User: How can a nanobody grip a helix whose exposed alanines offer only a small nonpolar patch, ringed by arginines and glutamates? The target is a GNAT family acetyltransferase from Victivallales.

Target sequence: MNSNSVEYRELSVISPEMTEEMTELYRQAGWLAPEESGAFIPRAMAGSTVALGVFDGSRLIGMGRAVSDGVSDAYIQDIAVSPDYRKRGIGGEIVRHIVAALRARGIDWIGLVGEPGTEHFYEELGFTRKPGYTLWKL

Starting nanobody: QVQLQESGGGLVQAGGSLRLSCAASGNINSDMLMGWYRQAPGKEREFVAGIYLGMPFYADSVKGRFTISRDNAKNTVYLQMNSLKPEDTAVYYCAAWDFDDNYDYWGQGTQVTVSS

Folding the sequences together gives this model.
Amino acid sequence: MNSNSVEYRELSVISPEMTEEMTELYRQAGWLAPEESGAFIPRAMAGSTVALGVFDGSRLIGMGRAVSDGVSDAYIQDIAVSPDYRKRGIGGEIVRHIVAALRARGIDWIGLVGEPGTEHFYEELGFTRKPGYTLWKL
Amino acid sequence: QVQLQESGGGLVQAGGSLRLSCAASGNINSDMLMGWYRQAPGKEREFVAGIYLGMPFYADSVKGRFTISRDNAKNTVYLQMNSLKPEDTAVYYCAAWDFDDNYDYWGQGTQVTVSS
Repeated sequence: MNSNSVEYRELSVISPEMTEEMTELYRQAGWLAPEESGAFIPRAMAGSTVALGVFDGSRLIGMGRAVSDGVSDAYIQDIAVSPDYRKRGIGGEIVRHIVAALRARGIDWIGLVGEPGTEHFYEELGFTRKPGYTLWKL
Repeated sequence: QVQLQESGGGLVQAGGSLRLSCAASGNINSDMLMGWYRQAPGKEREFVAGIYLGMPFYADSVKGRFTISRDNAKNTVYLQMNSLKPEDTAVYYCAAWDFDDNYDYWGQGTQVTVSS
């Protein structure tokens, strides 16, 4: 089983080794410059209502998280898959696993900001595009 | 249409263990979210543990004490409850949710009573 044998795990504690693997995923996604530290990652994951890792053996090859107050809305963010593992449906399965974990906790208003060009991807997962909304960053 | 039947509840002393089973029948599939919820008298129903495509997840109050598992061949979900406390006393419900159909299915519940 050499192509689809990845394991999805909800994460509680982020080890130093996992922090380094996640830092690389952030860099590969363009969210961290090569010189920027990933030291924030353990606290970001600990503050997330759901933090999920995807593993090939012991190697972390994908991740995602959702932030919520646990009682109202949740937002999915930081969905990343190692370049060597892309185009295998793993990104969609990360989202499906996060949604399952959120719904089990009673959260059913679930949003995200999709990168341009990902509209079909999220529609296939059952999300509805909300036209007229814009992302504002300080 | 999915039917869920819980079993394994009962009376146990604090520190003890119980194993709950939830047998599923009907139009069940492997990508349903399945899980356990509980309701103590006078409280709202709360999430205990869930499993989706082999990934377990837990409420903070039960992490390290409870283990959820699924036997796909038997269409059965288990909740192994160890180190039980009086505050674990509740009716435990099995539930299933179909991601594609957005349905919720519930069992009738099984009583777990933990005496001090």

Model: It has to cover the patch while accommodating the charged rim. The structures and shifts in binding described here are computed by a model, not measured. Numbering runs sequentially along each chain, without an antibody scheme.

At the start, binder Leu33, Tyr37, Phe47, Tyr52 and Phe57 cover the patch formed by target Ala100, Ala101 and Ala104, while the binder's CDR3 loop meets target Arg96 and Arg103.

User: What does L53R do?

Model: Binder Leu53, in CDR2, rests against target His97. The change is predicted to strengthen binding, so this variant becomes the reference, the design that is built on and compared against. Arg53 keeps the histidine contact and adds a salt bridge to target Glu93. Its long stem probably stands in for leucine while its positive tip reaches the acid.

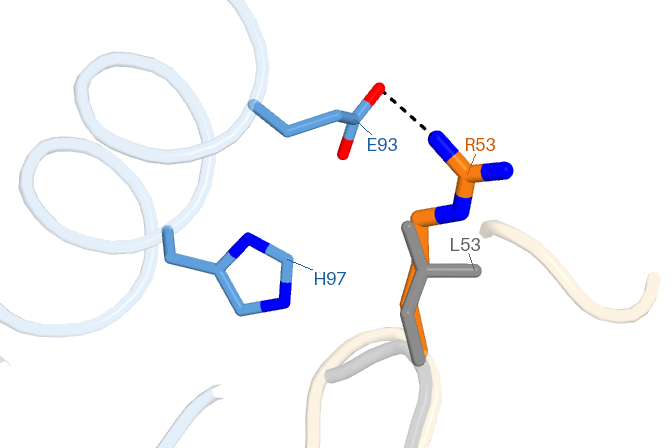
L53R beside target Glu93 and His97, with the old side chain gray, the new one orange and target residues blue. Only one of the repeated predictions is pictured each time, with dashes for its possible hydrogen bonds; the text goes by what most predictions agree on, which may be fewer bonds.

User: What about M55F?

Model: Binder Met55, also in CDR2, touches target Tyr8, Arg9, Glu10 and Leu52 on the strands and His97 on the helix. The variant comes out far behind in the prediction, and methionine stays. The model cannot place this binder reliably, so there are no new contacts to read. A rigid ring may fit poorly where a flexible chain lies between strands and helix.

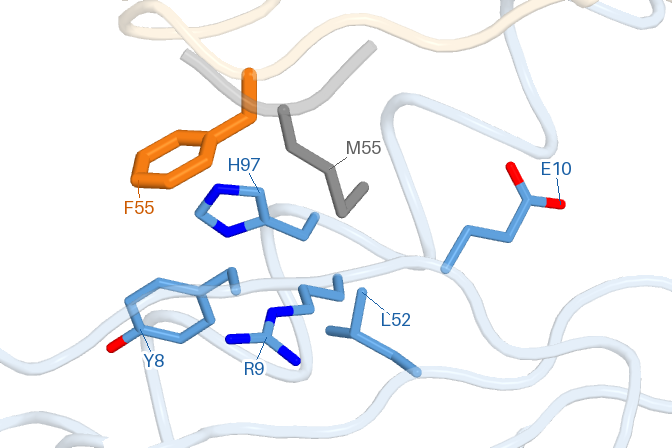
M55F with target Tyr8, Arg9, Glu10, Leu52 and His97.

User: And Y52I?

Model: Tyr52 in the binder's CDR2 lies along target Arg96, His97 and Ala100. With isoleucine, the design is much less likely to bind, by the model, and the change is dropped. No trustworthy arrangement of the complex emerges. One possibility is that a short, branched side chain cannot replace the ring's broad face.

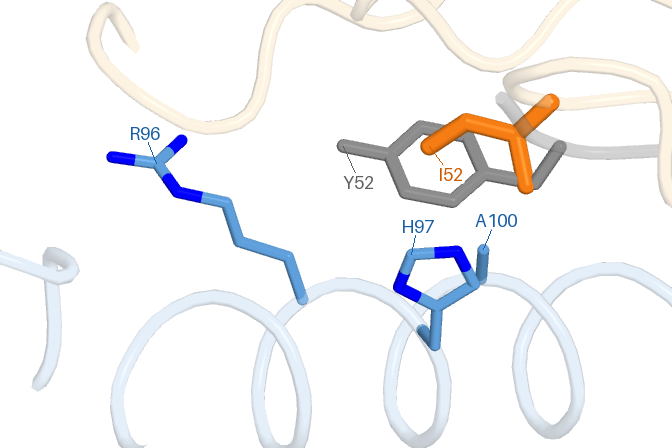
Y52I with target Arg96, His97 and Ala100.

User: How does W97E fare?

Model: Binder Trp97, in CDR3, leans on target Arg103. The variant ranks lower, leaving the reference as it is. Glu97 forms a salt bridge with that arginine, and binder Phe99 gains contact with it too. The charge pair perhaps fails to repay the cost of drawing a carboxylate out of water beside the alanine patch.

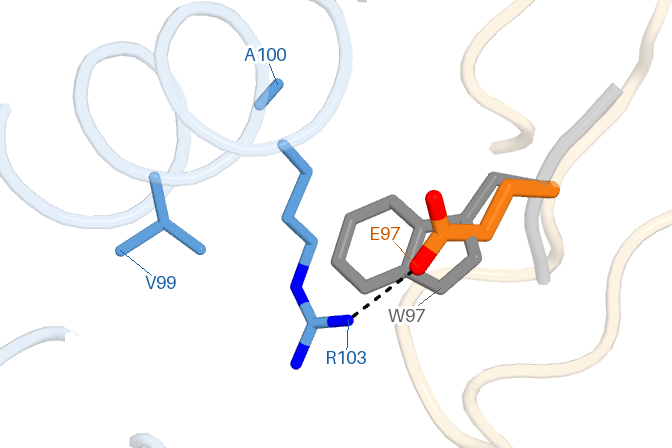
W97E near target Val99, Ala100 and Arg103.

User: What happens with W97L?

Model: This replaces the same tryptophan against target Arg103. It comes out ahead in the prediction and joins L53R in the reference. Leu97 only grazes target Arg103 and Ala104, while binder Phe99 leaves target Val99 for Ala100 and Arg103. Taken with the glutamate result, this suggests that the position suits a smaller side chain that stays nonpolar, possibly letting the loop settle differently.

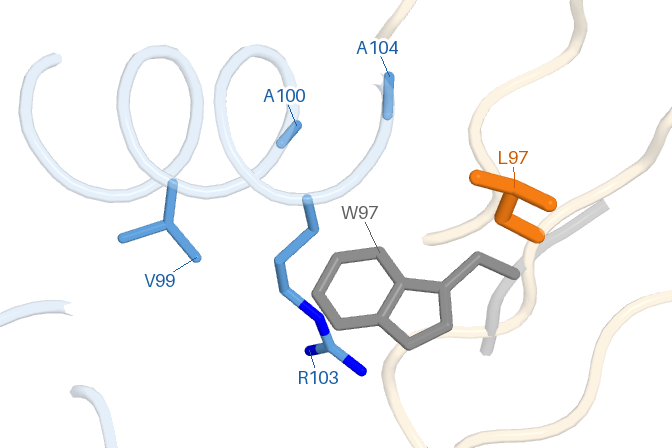
W97L near target Val99, Ala100, Arg103 and Ala104.

User: What does M55F do on this reference?

Model: Here binder Met55 contacts target Tyr8, Arg9, Leu52 and His97. The change is again predicted to weaken binding sharply and is set aside. Phe55 reaches only target Tyr8 and His97, and binder Asn102 loses its hydrogen bond to target Arg103. The ring seems unable to follow the surface as methionine does, with effects extending to CDR3.

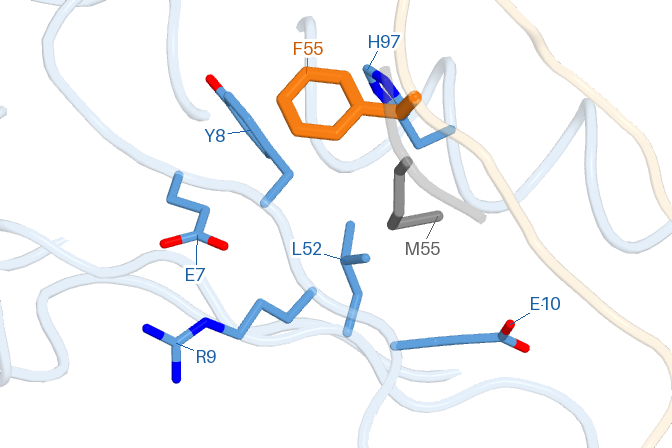
M55F among target Glu7, Tyr8, Arg9, Glu10, Leu52 and His97.

User: How about Y52F?

Model: Binder Tyr52 sits against target Arg96, His97 and Ala100, with a backbone hydrogen bond to that histidine. The variant ranks about level with the reference, which keeps tyrosine. Phe52 touches the same residues without the hydrogen bond, so the ring appears to matter more than the hydroxyl.

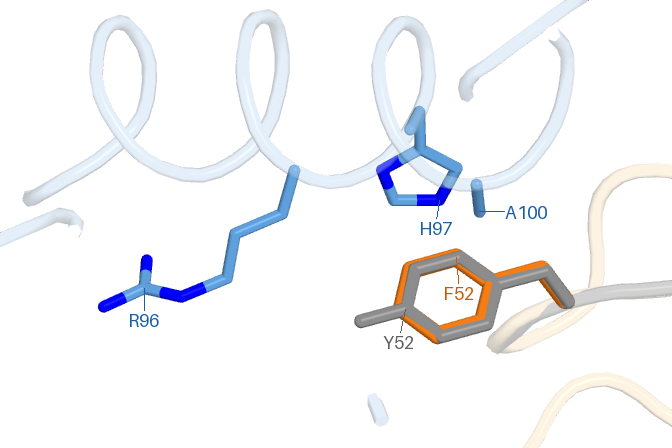
Y52F beside target Arg96, His97 and Ala100.

User: And N102W?

Model: Binder Asn102, in CDR3, hydrogen-bonds to target Arg103. Tryptophan is expected to hurt considerably and is not kept. Trp102 lies against target Arg103 and Asp108, without that bond. Elsewhere, binder Asp98 gains a backbone hydrogen bond to target Arg103, binder Tyr58 loses one to target Arg105, and binder Phe99 trades target Ala100 for Val99. The bulky ring probably disturbs the fit well beyond its own position.

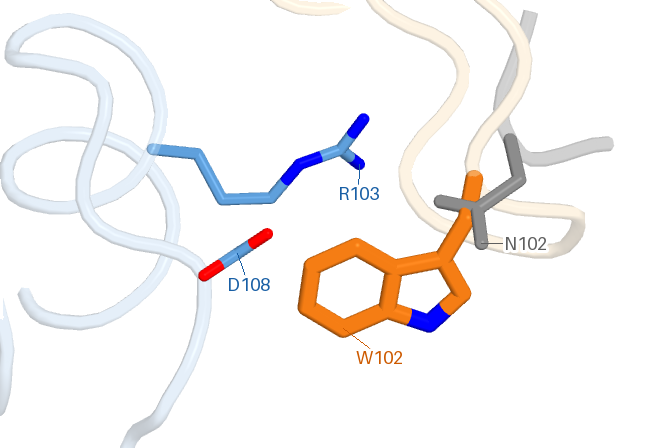
N102W with target Arg103 and Asp108.

User: What comes of Y52N?

Model: The change removes the binder ring that covers target Arg96, His97 and Ala100. This variant ranks far lower, so tyrosine remains. Its placement on the target is too uncertain to interpret, though the result fits a need for an aromatic surface here.

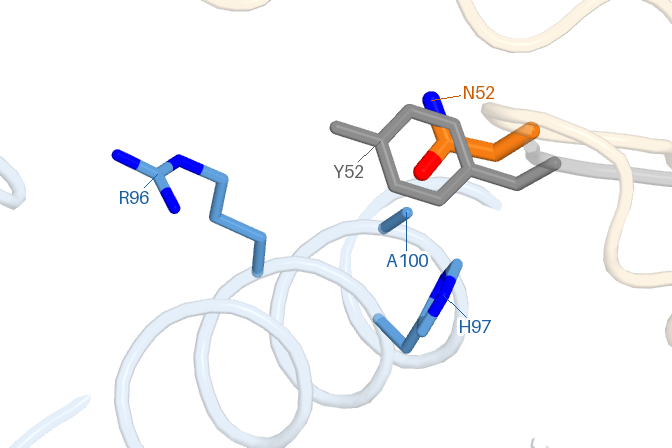
Y52N with target Arg96, His97 and Ala100.

User: What about N102D?

Model: This puts an acid in place of the binder amide that hydrogen-bonds to target Arg103. Predicted binding is essentially unchanged, and the reference retains asparagine. Asp102 makes a salt bridge with the same arginine. A small polar partner seems sufficient, with any extra attraction perhaps offset by the cost of shedding water.

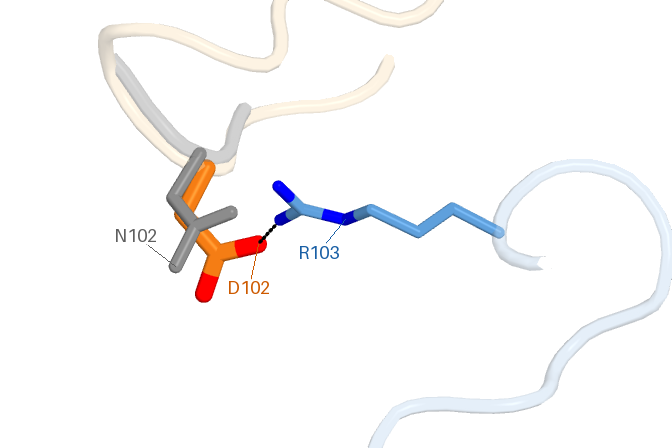
N102D beside target Arg103.

User: How does Y52R do?

Model: Binder Tyr52 still lies over target Arg96, His97 and Ala100. Arginine makes the design far less likely to bind, by the model, and is discarded. The prediction settles on no dependable complex. Losing the ring is a plausible cause, and a positive charge near target Arg96 could add to it.

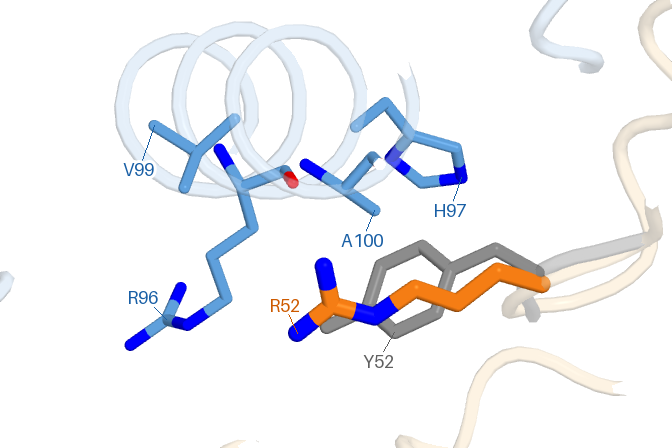
Y52R laid onto the reference's pose, with target Arg96, His97, Val99 and Ala100.

User: And F99L?

Model: Binder Phe99, in CDR3, contacts target Ala100 and Arg103. Leucine is expected to help, making the reference L53R/W97L/F99L. Leu99 touches the same residues, so the contacts do not explain the gain. A smaller nonpolar group may simply sit more comfortably against the helix.

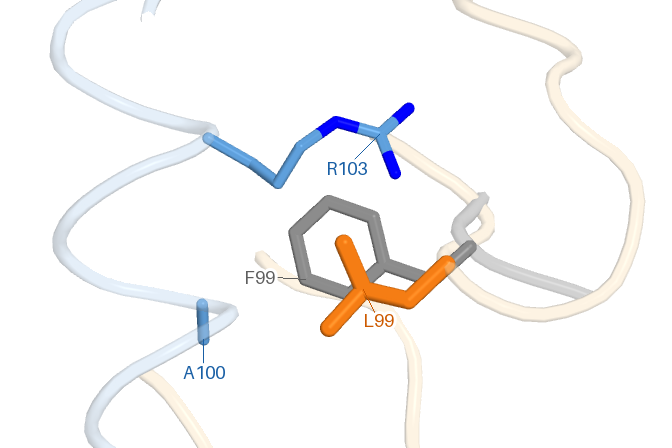
F99L beside target Ala100 and Arg103.

User: What does L33F do?

Model: Binder Leu33, in CDR1, covers target Ala100 and Ala104. The variant falls far behind in the prediction and is not carried forward. Phe33 retains only target Ala104. Binder Phe57 loses target Glu10 and Ala104, and binder Tyr58 loses its backbone hydrogen bond to target Arg105. Binder Met55 does gain target Glu10, and binder Asp100 forms a salt bridge with target Arg96. The larger ring probably props the binder away from the alanines, at a cost those gains cannot cover.

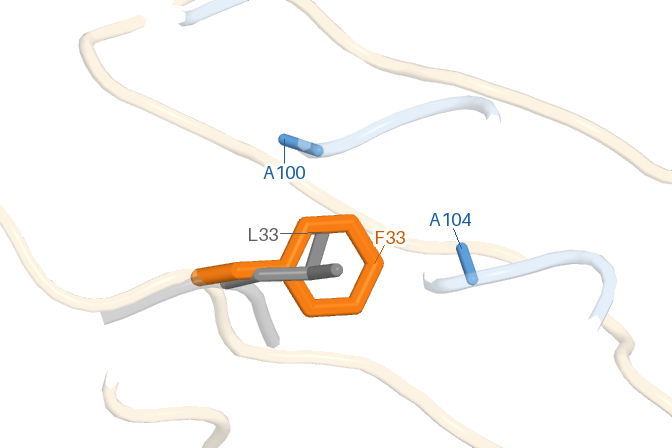
L33F with target Ala100 and Ala104.

User: What about L33V?

Model: This shortens the same binder leucine over target Ala100 and Ala104. The variant ranks higher and becomes the reference. Val33 touches only target Ala100, so added contact is not the explanation. Alongside the phenylalanine result, it suggests that space is tight and a compact side chain lets the surrounding residues fit better.

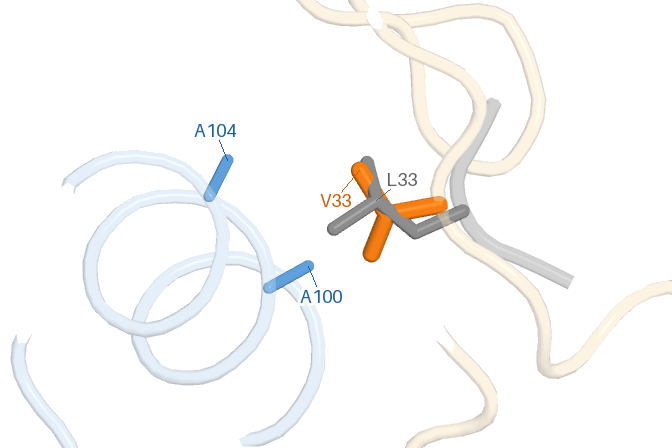
L33V with target Ala100 and Ala104.

User: How does Y52N fare on this reference?

Model: Binder Tyr52 continues to rest on target Arg96, His97 and Ala100. The change is predicted to weaken binding greatly, and tyrosine stays. Asn52 touches target Ala100 and hydrogen-bonds to His97, including through the backbone, but no longer reaches Arg96. Binder Tyr58 gains a backbone hydrogen bond to target Glu10. Binder Arg53 escapes the like charge of target Arg96 but loses contact with His97. The new polar contacts apparently cannot substitute for the ring.

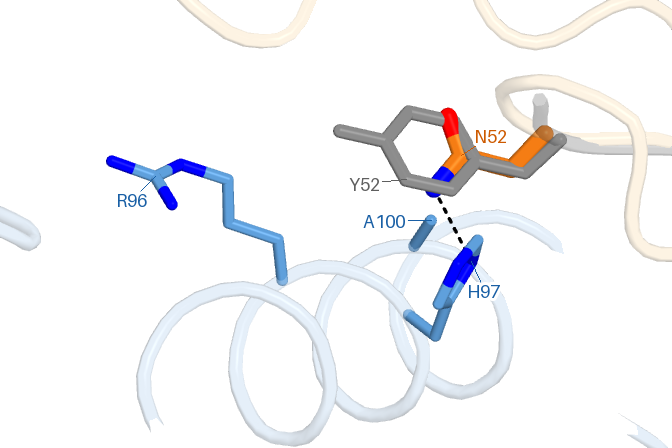
Y52N beside target Arg96, His97 and Ala100.

User: Which design stands highest overall?

Model: L33V/L53R/W97L/F99L comes out far ahead of the start in the prediction, and its interface is modelled with confidence.

Final sequence: QVQLQESGGGLVQAGGSLRLSCAASGNINSDMVMGWYRQAPGKEREFVAGIYRGMPFYADSVKGRFTISRDNAKNTVYLQMNSLKPEDTAVYYCAALDLDDNYDYWGQGTQVTVSS

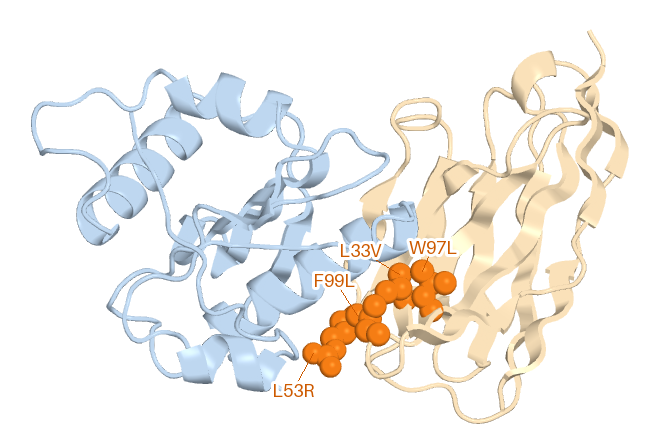
The whole final complex, with the target pale blue, the binder pale orange and the L33V/L53R/W97L/F99L side chains as orange spheres.

User: So what does this target want from a binder?

Model: The predictions favor modestly sized nonpolar side chains over the target's alanines: valine at binder position 33 and leucine at 97 and 99. They also favor an aromatic ring at binder position 52, either tyrosine or phenylalanine, and flexible methionine at 55, where the target's helix meets its strands. Binder Tyr37, Phe47 and Phe57 complete the cover around target Ala104, though no variant tests them.

At the rim, they favor binder Arg53 paired with target Glu93, despite the nearby target Arg96, and asparagine or aspartate at binder position 102 facing target Arg103. Binder Asp104, also untested, pairs with that same arginine.

By the model, the things to avoid in the binder are bulky rings at 33, 55 and 102, loss of the ring at 52, and glutamate at 97. A new salt bridge or hydrogen bond is no guarantee of a predicted gain, and seems most useful where the nonpolar fit is preserved.